# Editing a minibinder against a Ligilactobacillus phage tail protein

The target is a phage tail protein from Ligilactobacillus, possibly a single domain of it.

Target sequence: MMVKINTKKLGLKKPVFVKVTVKKIKLADMMMNKLLKLGIEQDRTELLKERDSSNEDFVNNAIKMNNMEIEFADSAFDFLQKALNLSNKERDLAEDNLTFEELGNYINYVIMRIKGQSEEDIKAMMNSEVKKDKDPKKELDA

Starting binder: STLSEIKAEILEVLRAELEELAKIFRPGSKVFNNVAQNILLEVVFSVVKKNGGVSDEERQQLIREVKVALKEIIEELKKQ

A model of the two together, with the target as the first chain:
Amino acid sequence: MMVKINTKKLGLKKPVFVKVTVKKIKLADMMMNKLLKLGIEQDRTELLKERDSSNEDFVNNAIKMNNMEIEFADSAFDFLQKALNLSNKERDLAEDNLTFEELGNYINYVIMRIKGQSEEDIKAMMNSEVKKDKDPKKELDA
Amino acid sequence: STLSEIKAEILEVLRAELEELAKIFRPGSKVFNNVAQNILLEVVFSVVKKNGGVSDEERQQLIREVKVALKEIIEELKKQ
């Protein structure tokens, strides 16, 4: 099965057509697991800020979260390069065009497309407010 | 089935799924909301297919309407 994936948010001129193979589904599932793990740790970190701000623990948790975000971003662009068959130049462009939040949203979009959800159904769910710059977190709140 | 009946079935299934999800993830967290959106799309697809399908426009309208209800359900779960 071939699916068309919009790449405008990556800064690319043309969409990509992906053959949905078992390999692509495995890549999508693995990336979804990483996205979920990051989300759990972000929630845990947010809760810790509300409860206890002991100086050393706060700094150590912030460093841990920063490292997890770096590892997530690297894994996310590795996933995009493999799933969309991007050149190194196209990957570099994507890294320059996406904020961290936009990257997470785009990864979810690609995963849903590979798993069979239609472009328009995803847009109807996500509210498609990609040009909003004042409160990007609301685009993720269903 | 009418669209109203299909929507009611979607909401019934979605509410049950979100109550189970709340046992695993904190309602209103980023991760909860992200998983809930994926569940919504899966439930809409499954229920629509079970009922013989609808037009693309009708399905997307169902998604938009159910998304409003999703927010209400999440707010209810946050209060529990």

All structures and binding changes here come from a model's predictions for each variant, not from measurement.

## Step 1: p.Lys67His

Q: What does histidine do at position 67, in the binder's third helix?

A: It is predicted to be neutral. Lysine touches target Met125 and hydrogen-bonds to its backbone. In a shifted pose, histidine touches Met125, Ser128 and Glu129 and bonds to Ser128 instead, apparently an even trade. The starting design remains the incumbent.

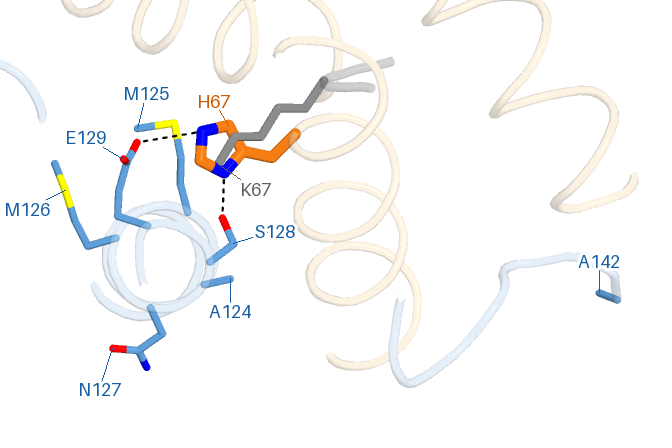
Binder p.Lys67His near target Met125, Ser128 and Glu129, with the old side chain gray, the new one orange and target residues blue. Only one of the repeated predictions is pictured each time, with dashes for its possible hydrogen bonds; the text goes by what most predictions agree on, which may be fewer bonds.

## Step 2: p.Phe25Leu

Q: How does leucine compare with phenylalanine in the binder's loop?

A: It brings a large predicted gain and is carried forward. Phenylalanine rests on target Ile40, while leucine also reaches Gly39. Glycine leaves a shallow hollow on a helix, which may suit the smaller side chain.

Nearby, binder Arg26 trades its salt bridge with target Asp43 for a backbone hydrogen bond. Binder Lys30 pairs with target Glu101, and binder Val31 meets target Leu35.

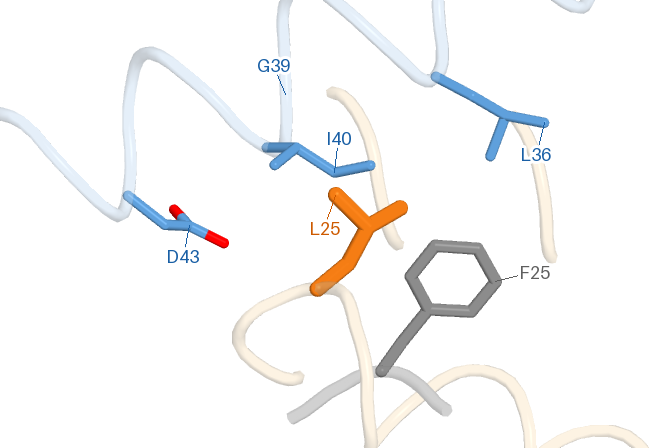
Binder p.Phe25Leu beside target Gly39 and Ile40.

## Step 3: p.Phe45Arg/p.Lys67Phe

Q: What follows from editing the second and third helices together?

A: Predicted affinity is higher, and both edits join the incumbent. Phe45 only grazes target Gln117, whereas arginine hydrogen-bonds to the backbone of target Lys115 at a helix end, where exposed carbonyls generally welcome positive groups. Phe67 gives up lysine's hydrogen bond and lies against target Met125 and Glu129. Neither edit can be credited alone.

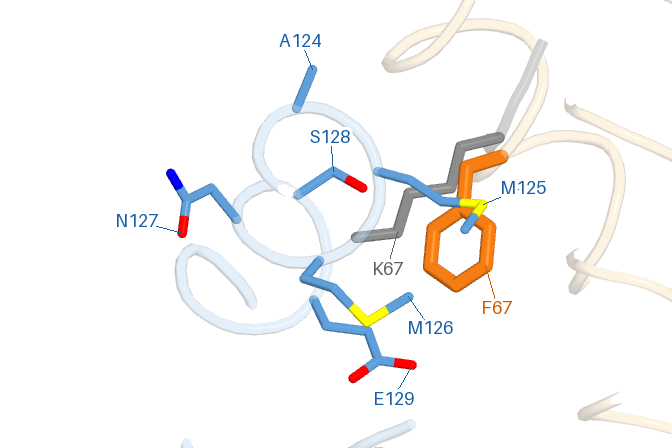
Binder p.Lys67Phe near target Met125 and Glu129.

## Step 4: p.Lys30Ser/p.Ile63Leu

Q: How do serine in the second helix and leucine in the third fare?

A: The pair is predicted to bind far worse and is dropped. Serine loses lysine's salt bridge to target Glu101. Leu63 still touches target Asp121 and Ala124 but misses Met125, perhaps because it branches differently from isoleucine. Either change could be responsible.

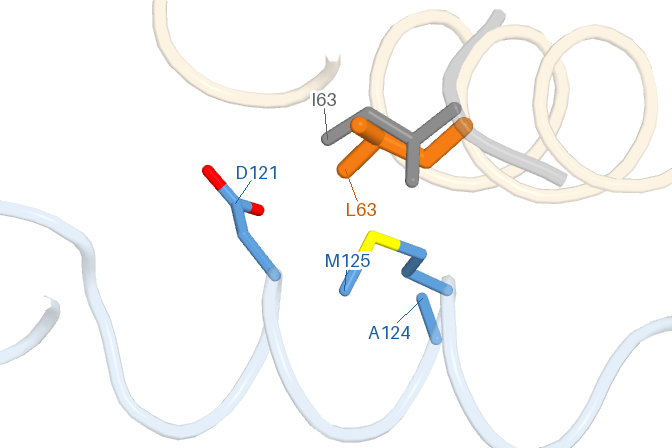
Binder p.Ile63Leu with target Asp121, Ala124 and Met125.

## Step 5: p.Arg45Phe/p.Arg59Met

Q: What if nonpolar residues replace these arginines in the second and third helices?

A: The predicted loss is large, so both arginines stay. Phe45 cannot bond to the backbone of target Lys115. Met59 merely brushes target Asp121, where arginine forms a salt bridge. This polar patch probably favors positive side chains, though the two effects cannot be separated.

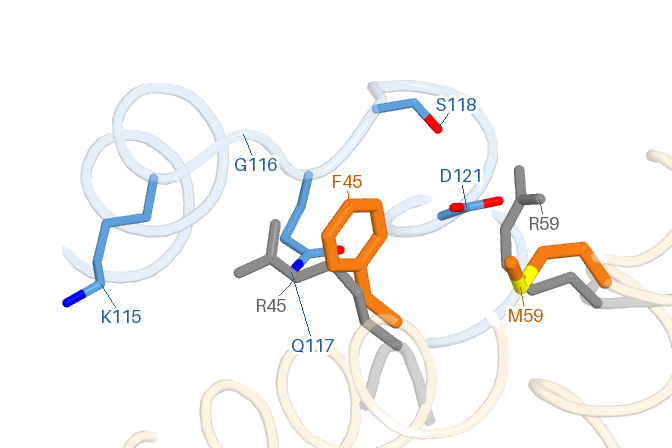
Binder p.Arg45Phe/p.Arg59Met near target Lys115, Gln117 and Asp121.

## Step 6: p.Val31Leu

Q: What difference does an extra carbon make early in the second helix?

A: It is predicted to be strongly deleterious, and valine is retained. Valine sits against target Leu35 and Gly39, while leucine touches only Leu35. The longer side chain seems to fit this shallow site poorly.

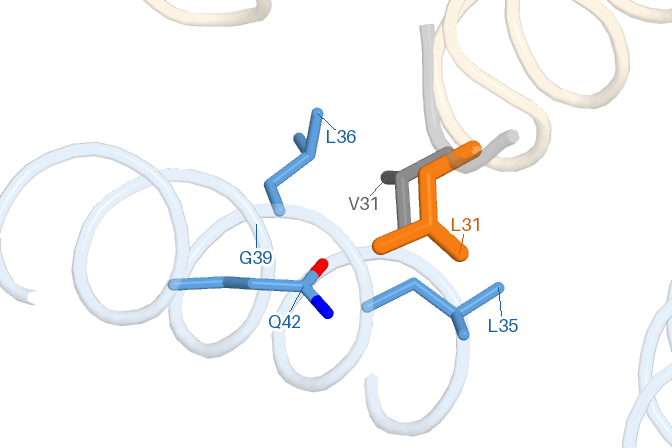
Binder p.Val31Leu beside target Leu35 and Gly39.

## Step 7: p.Phe67Tyr

Q: Does a hydroxyl on this third-helix ring matter?

A: Predicted affinity is about the same, and Phe67 stays. Tyrosine keeps the contacts with target Met125 and Glu129, adds Ser128 and hydrogen-bonds to Glu129. The new bond may do little more than replace bonds to water.

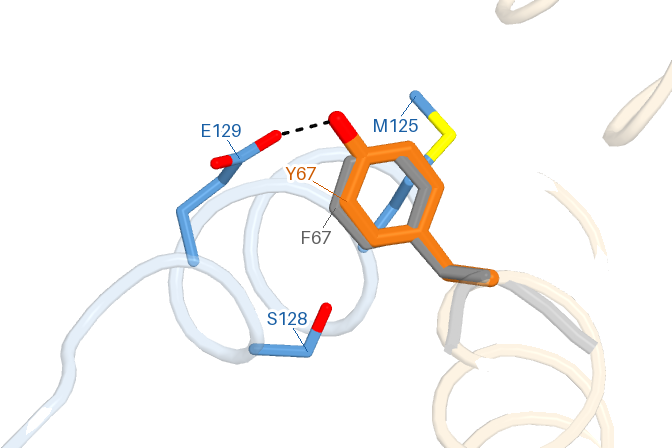
Binder p.Phe67Tyr with target Met125, Ser128 and Glu129.

## Step 8: p.Asn34Leu

Q: What happens when leucine replaces asparagine in the second helix?

A: The binder is predicted to bind better and becomes the incumbent. Leucine preserves the packing and backbone hydrogen bond with target Asn108, and also reaches Leu35 and Gly104. It plausibly fills a nonpolar gap between target helices. Binder Lys30 also gains a hydrogen bond to target Asn105.

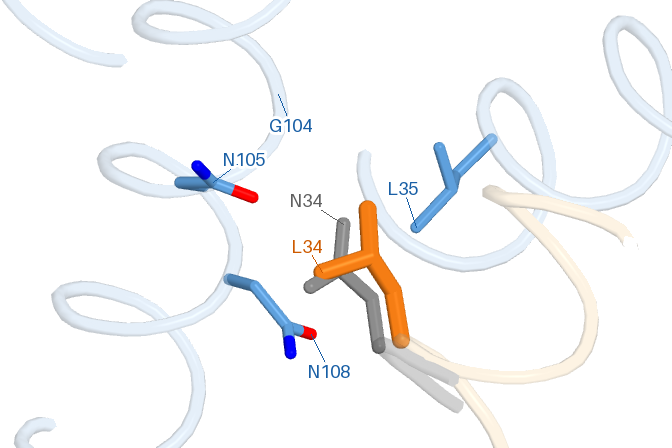
Binder p.Asn34Leu among target Leu35, Gly104 and Asn108.

## Step 9: p.Gln60Tyr

Q: How does an aromatic ring fare at this third-helix position?

A: The edit is predicted to be neutral and is set aside. Glutamine touches target Asp121 and Ala124, and tyrosine touches Glu120 and Ala124. Exchanging one acidic neighbor for another seems to offer the ring little.

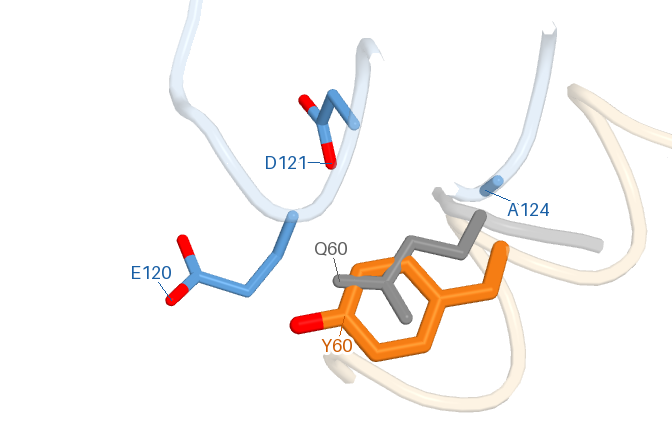
Binder p.Gln60Tyr near target Glu120, Asp121 and Ala124.

## Step 10: p.Leu25Trp

Q: What does tryptophan do in the loop?

A: Predicted affinity is much lower, so leucine remains. Tryptophan touches target Ile40 but not Gly39, and the pose shifts. Binder Arg26 loses its bond to target Asp43, and binder Lys30 loses target Glu101 and Asn105. Like phenylalanine, tryptophan appears too bulky to settle here.

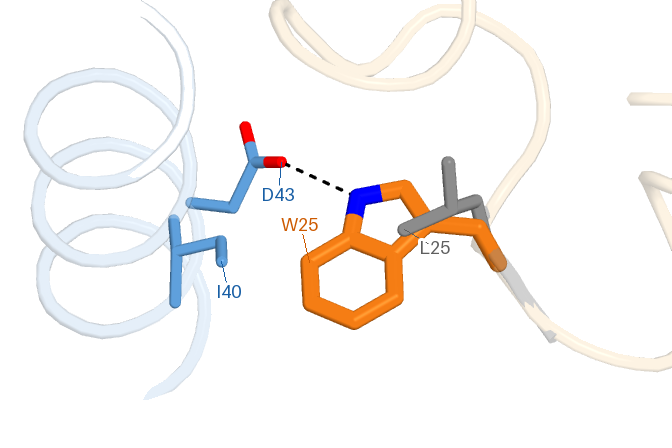
Binder p.Leu25Trp near target Ile40 and Asp43, with the old binder laid onto the new pose.

## Step 11: p.Leu34Pro/p.Arg45Gln

Q: What comes of proline and glutamine in the second helix?

A: Together they give a large predicted loss and are discarded. Proline still touches target Asn108 but loses the backbone bond and the contacts with Leu35 and Gly104. It may also strain the helix. Gln45 only skims target Gly116 and Gln117, without arginine's bond to Lys115. Each edit's share is unknown.

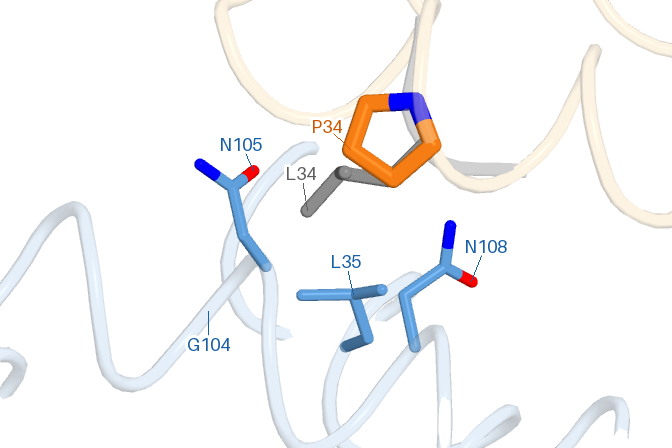
Binder p.Leu34Pro with target Leu35, Gly104 and Asn108.

## Step 12: p.Glu58Leu

Q: Does replacing this third-helix acid with leucine change anything?

A: Predicted binding is essentially unchanged, as is the incumbent. Glutamate scarcely reaches target Lys137, and leucine has no lasting partner, suggesting a peripheral position.

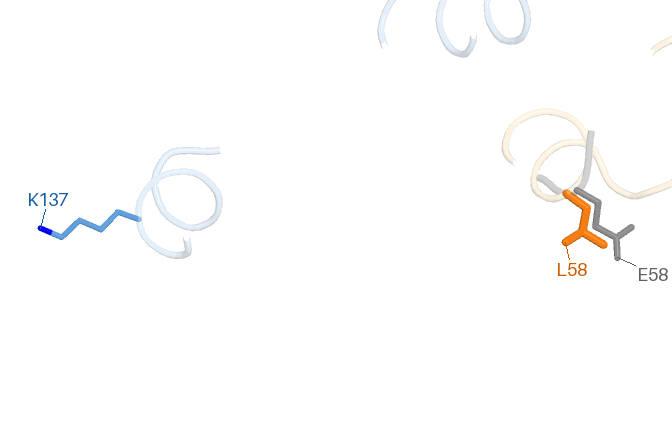
Binder p.Glu58Leu and target Lys137.

## Step 13: p.Lys30Glu

Q: What does reversing this charge in the second helix do?

A: The reversal is predicted to be neutral, and Lys30 stays. Glutamate forfeits the salt bridge to target Glu101 and the hydrogen bond to Asn105, and puts like charges close together. The contacts do not explain this tolerance. It hints that p.Ile63Leu mattered more in step 4, though serine was never tested alone.

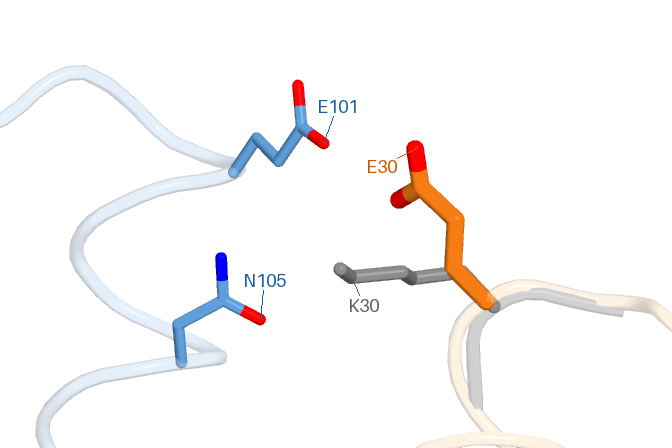
Binder p.Lys30Glu near target Glu101 and Asn105.

## Step 14: p.Glu58Trp

Q: How about tryptophan at position 58?

A: There is no clear predicted gain or loss, and the edit is not kept. Glutamate's faint contact with target Lys137 disappears, and even this long side chain finds no stable replacement.

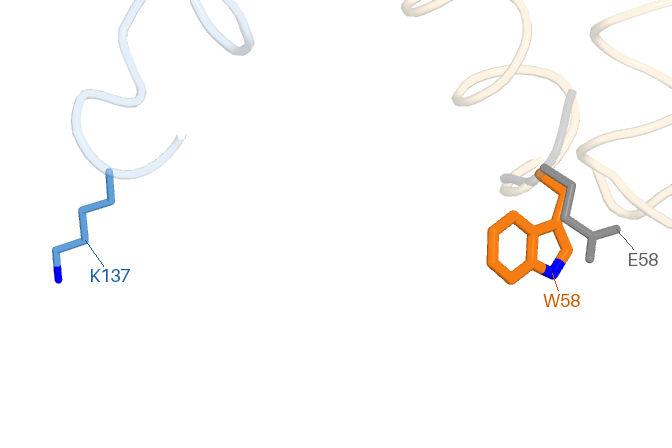
Binder p.Glu58Trp and target Lys137.

## Step 15: p.Arg45Lys/p.Phe67Ala

Q: How do lysine in the second helix and alanine in the third perform?

A: The pair is predicted to bind about as well as the incumbent, which stands. Lysine lacks arginine's hydrogen bond but stays loosely near target Lys115, Gly116 and Gln117. Alanine, like phenylalanine, touches target Met125. Unless the edits offset each other, positive charge may suffice at 45, and the ring at 67 is dispensable.

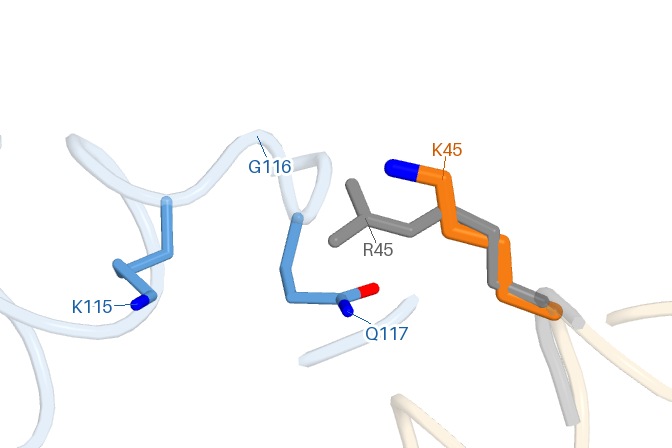
Binder p.Arg45Lys near target Lys115, Gly116 and Gln117.

## Step 16: p.Gln37Ala

Q: What results from trimming this second-helix glutamine?

A: Predicted affinity holds level, and Gln37 remains. Alanine keeps target Met125 but loses Met126 and the hydrogen bond to Asn108. Those contacts may be worth little, or new packing between binder Leu41 and target Met112 may compensate.

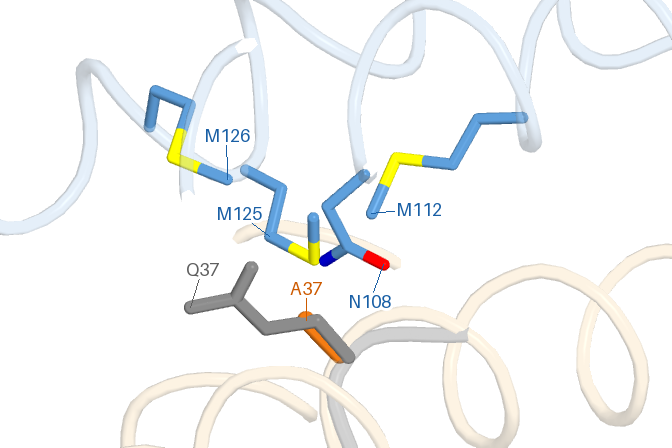
Binder p.Gln37Ala with target Asn108, Met125 and Met126.

## Step 17: p.Phe67Tyr

Q: How does tyrosine at 67 fare with Leu34 now present?

A: It is again predicted to be neutral and is not adopted. Both rings touch target Met125. Tyrosine adds Ser128, apparently to little effect.

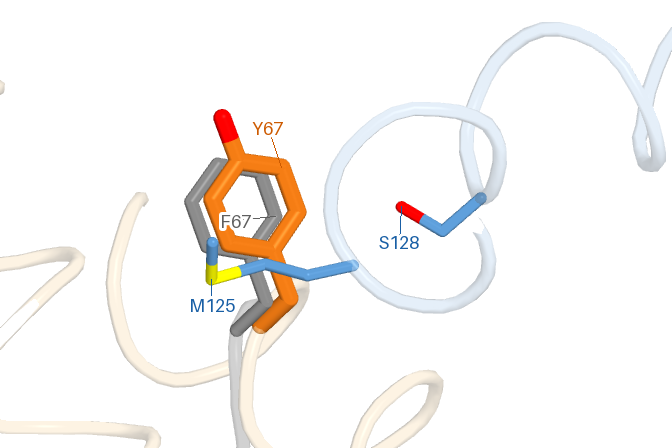
Binder p.Phe67Tyr beside target Met125 and Ser128.

## The resulting design

The best design comes from step 8 and carries p.Phe25Leu/p.Asn34Leu/p.Phe45Arg/p.Lys67Phe. It is predicted to bind far better than the start, with a confidently modelled interface.

Final binder: STLSEIKAEILEVLRAELEELAKILRPGSKVFNLVAQNILLEVVRSVVKKNGGVSDEERQQLIREVFVALKEIIEELKKQ

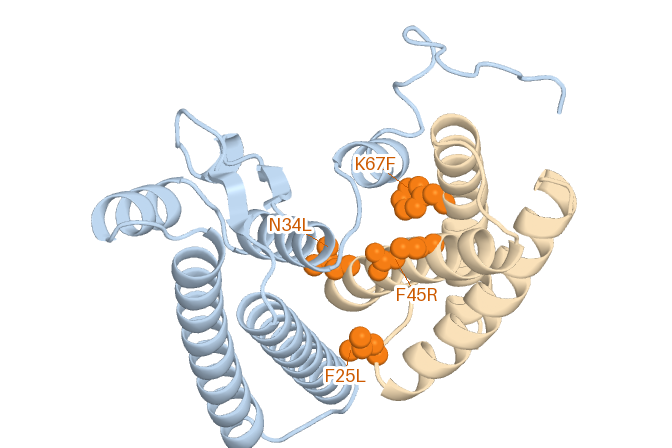
The final complex, with the target pale blue, the binder pale orange and side chains that differ from the start as orange spheres.

## What this target wants

The predictions favor closely fitted aliphatic side chains: binder Leu25 on target Gly39 and Ile40, binder Val31 on target Leu35 and Gly39, and binder Leu34 among target Leu35, Gly104 and Asn108.

On the weaker evidence of paired edits, they favor binder Ile63 against target Met125, a positive residue at binder position 45 near the backbone of target Lys115, and binder Arg59 opposite target Asp121. Binder positions 30, 37, 58, 60 and 67 tolerate some change, and extra hydrogen bonds at 67 bring no predicted benefit.

The predictions argue against large aromatics at 25 and leucine at 31. Less certainly, they discourage proline at 34, leucine at 63 and uncharged residues at 45 or 59.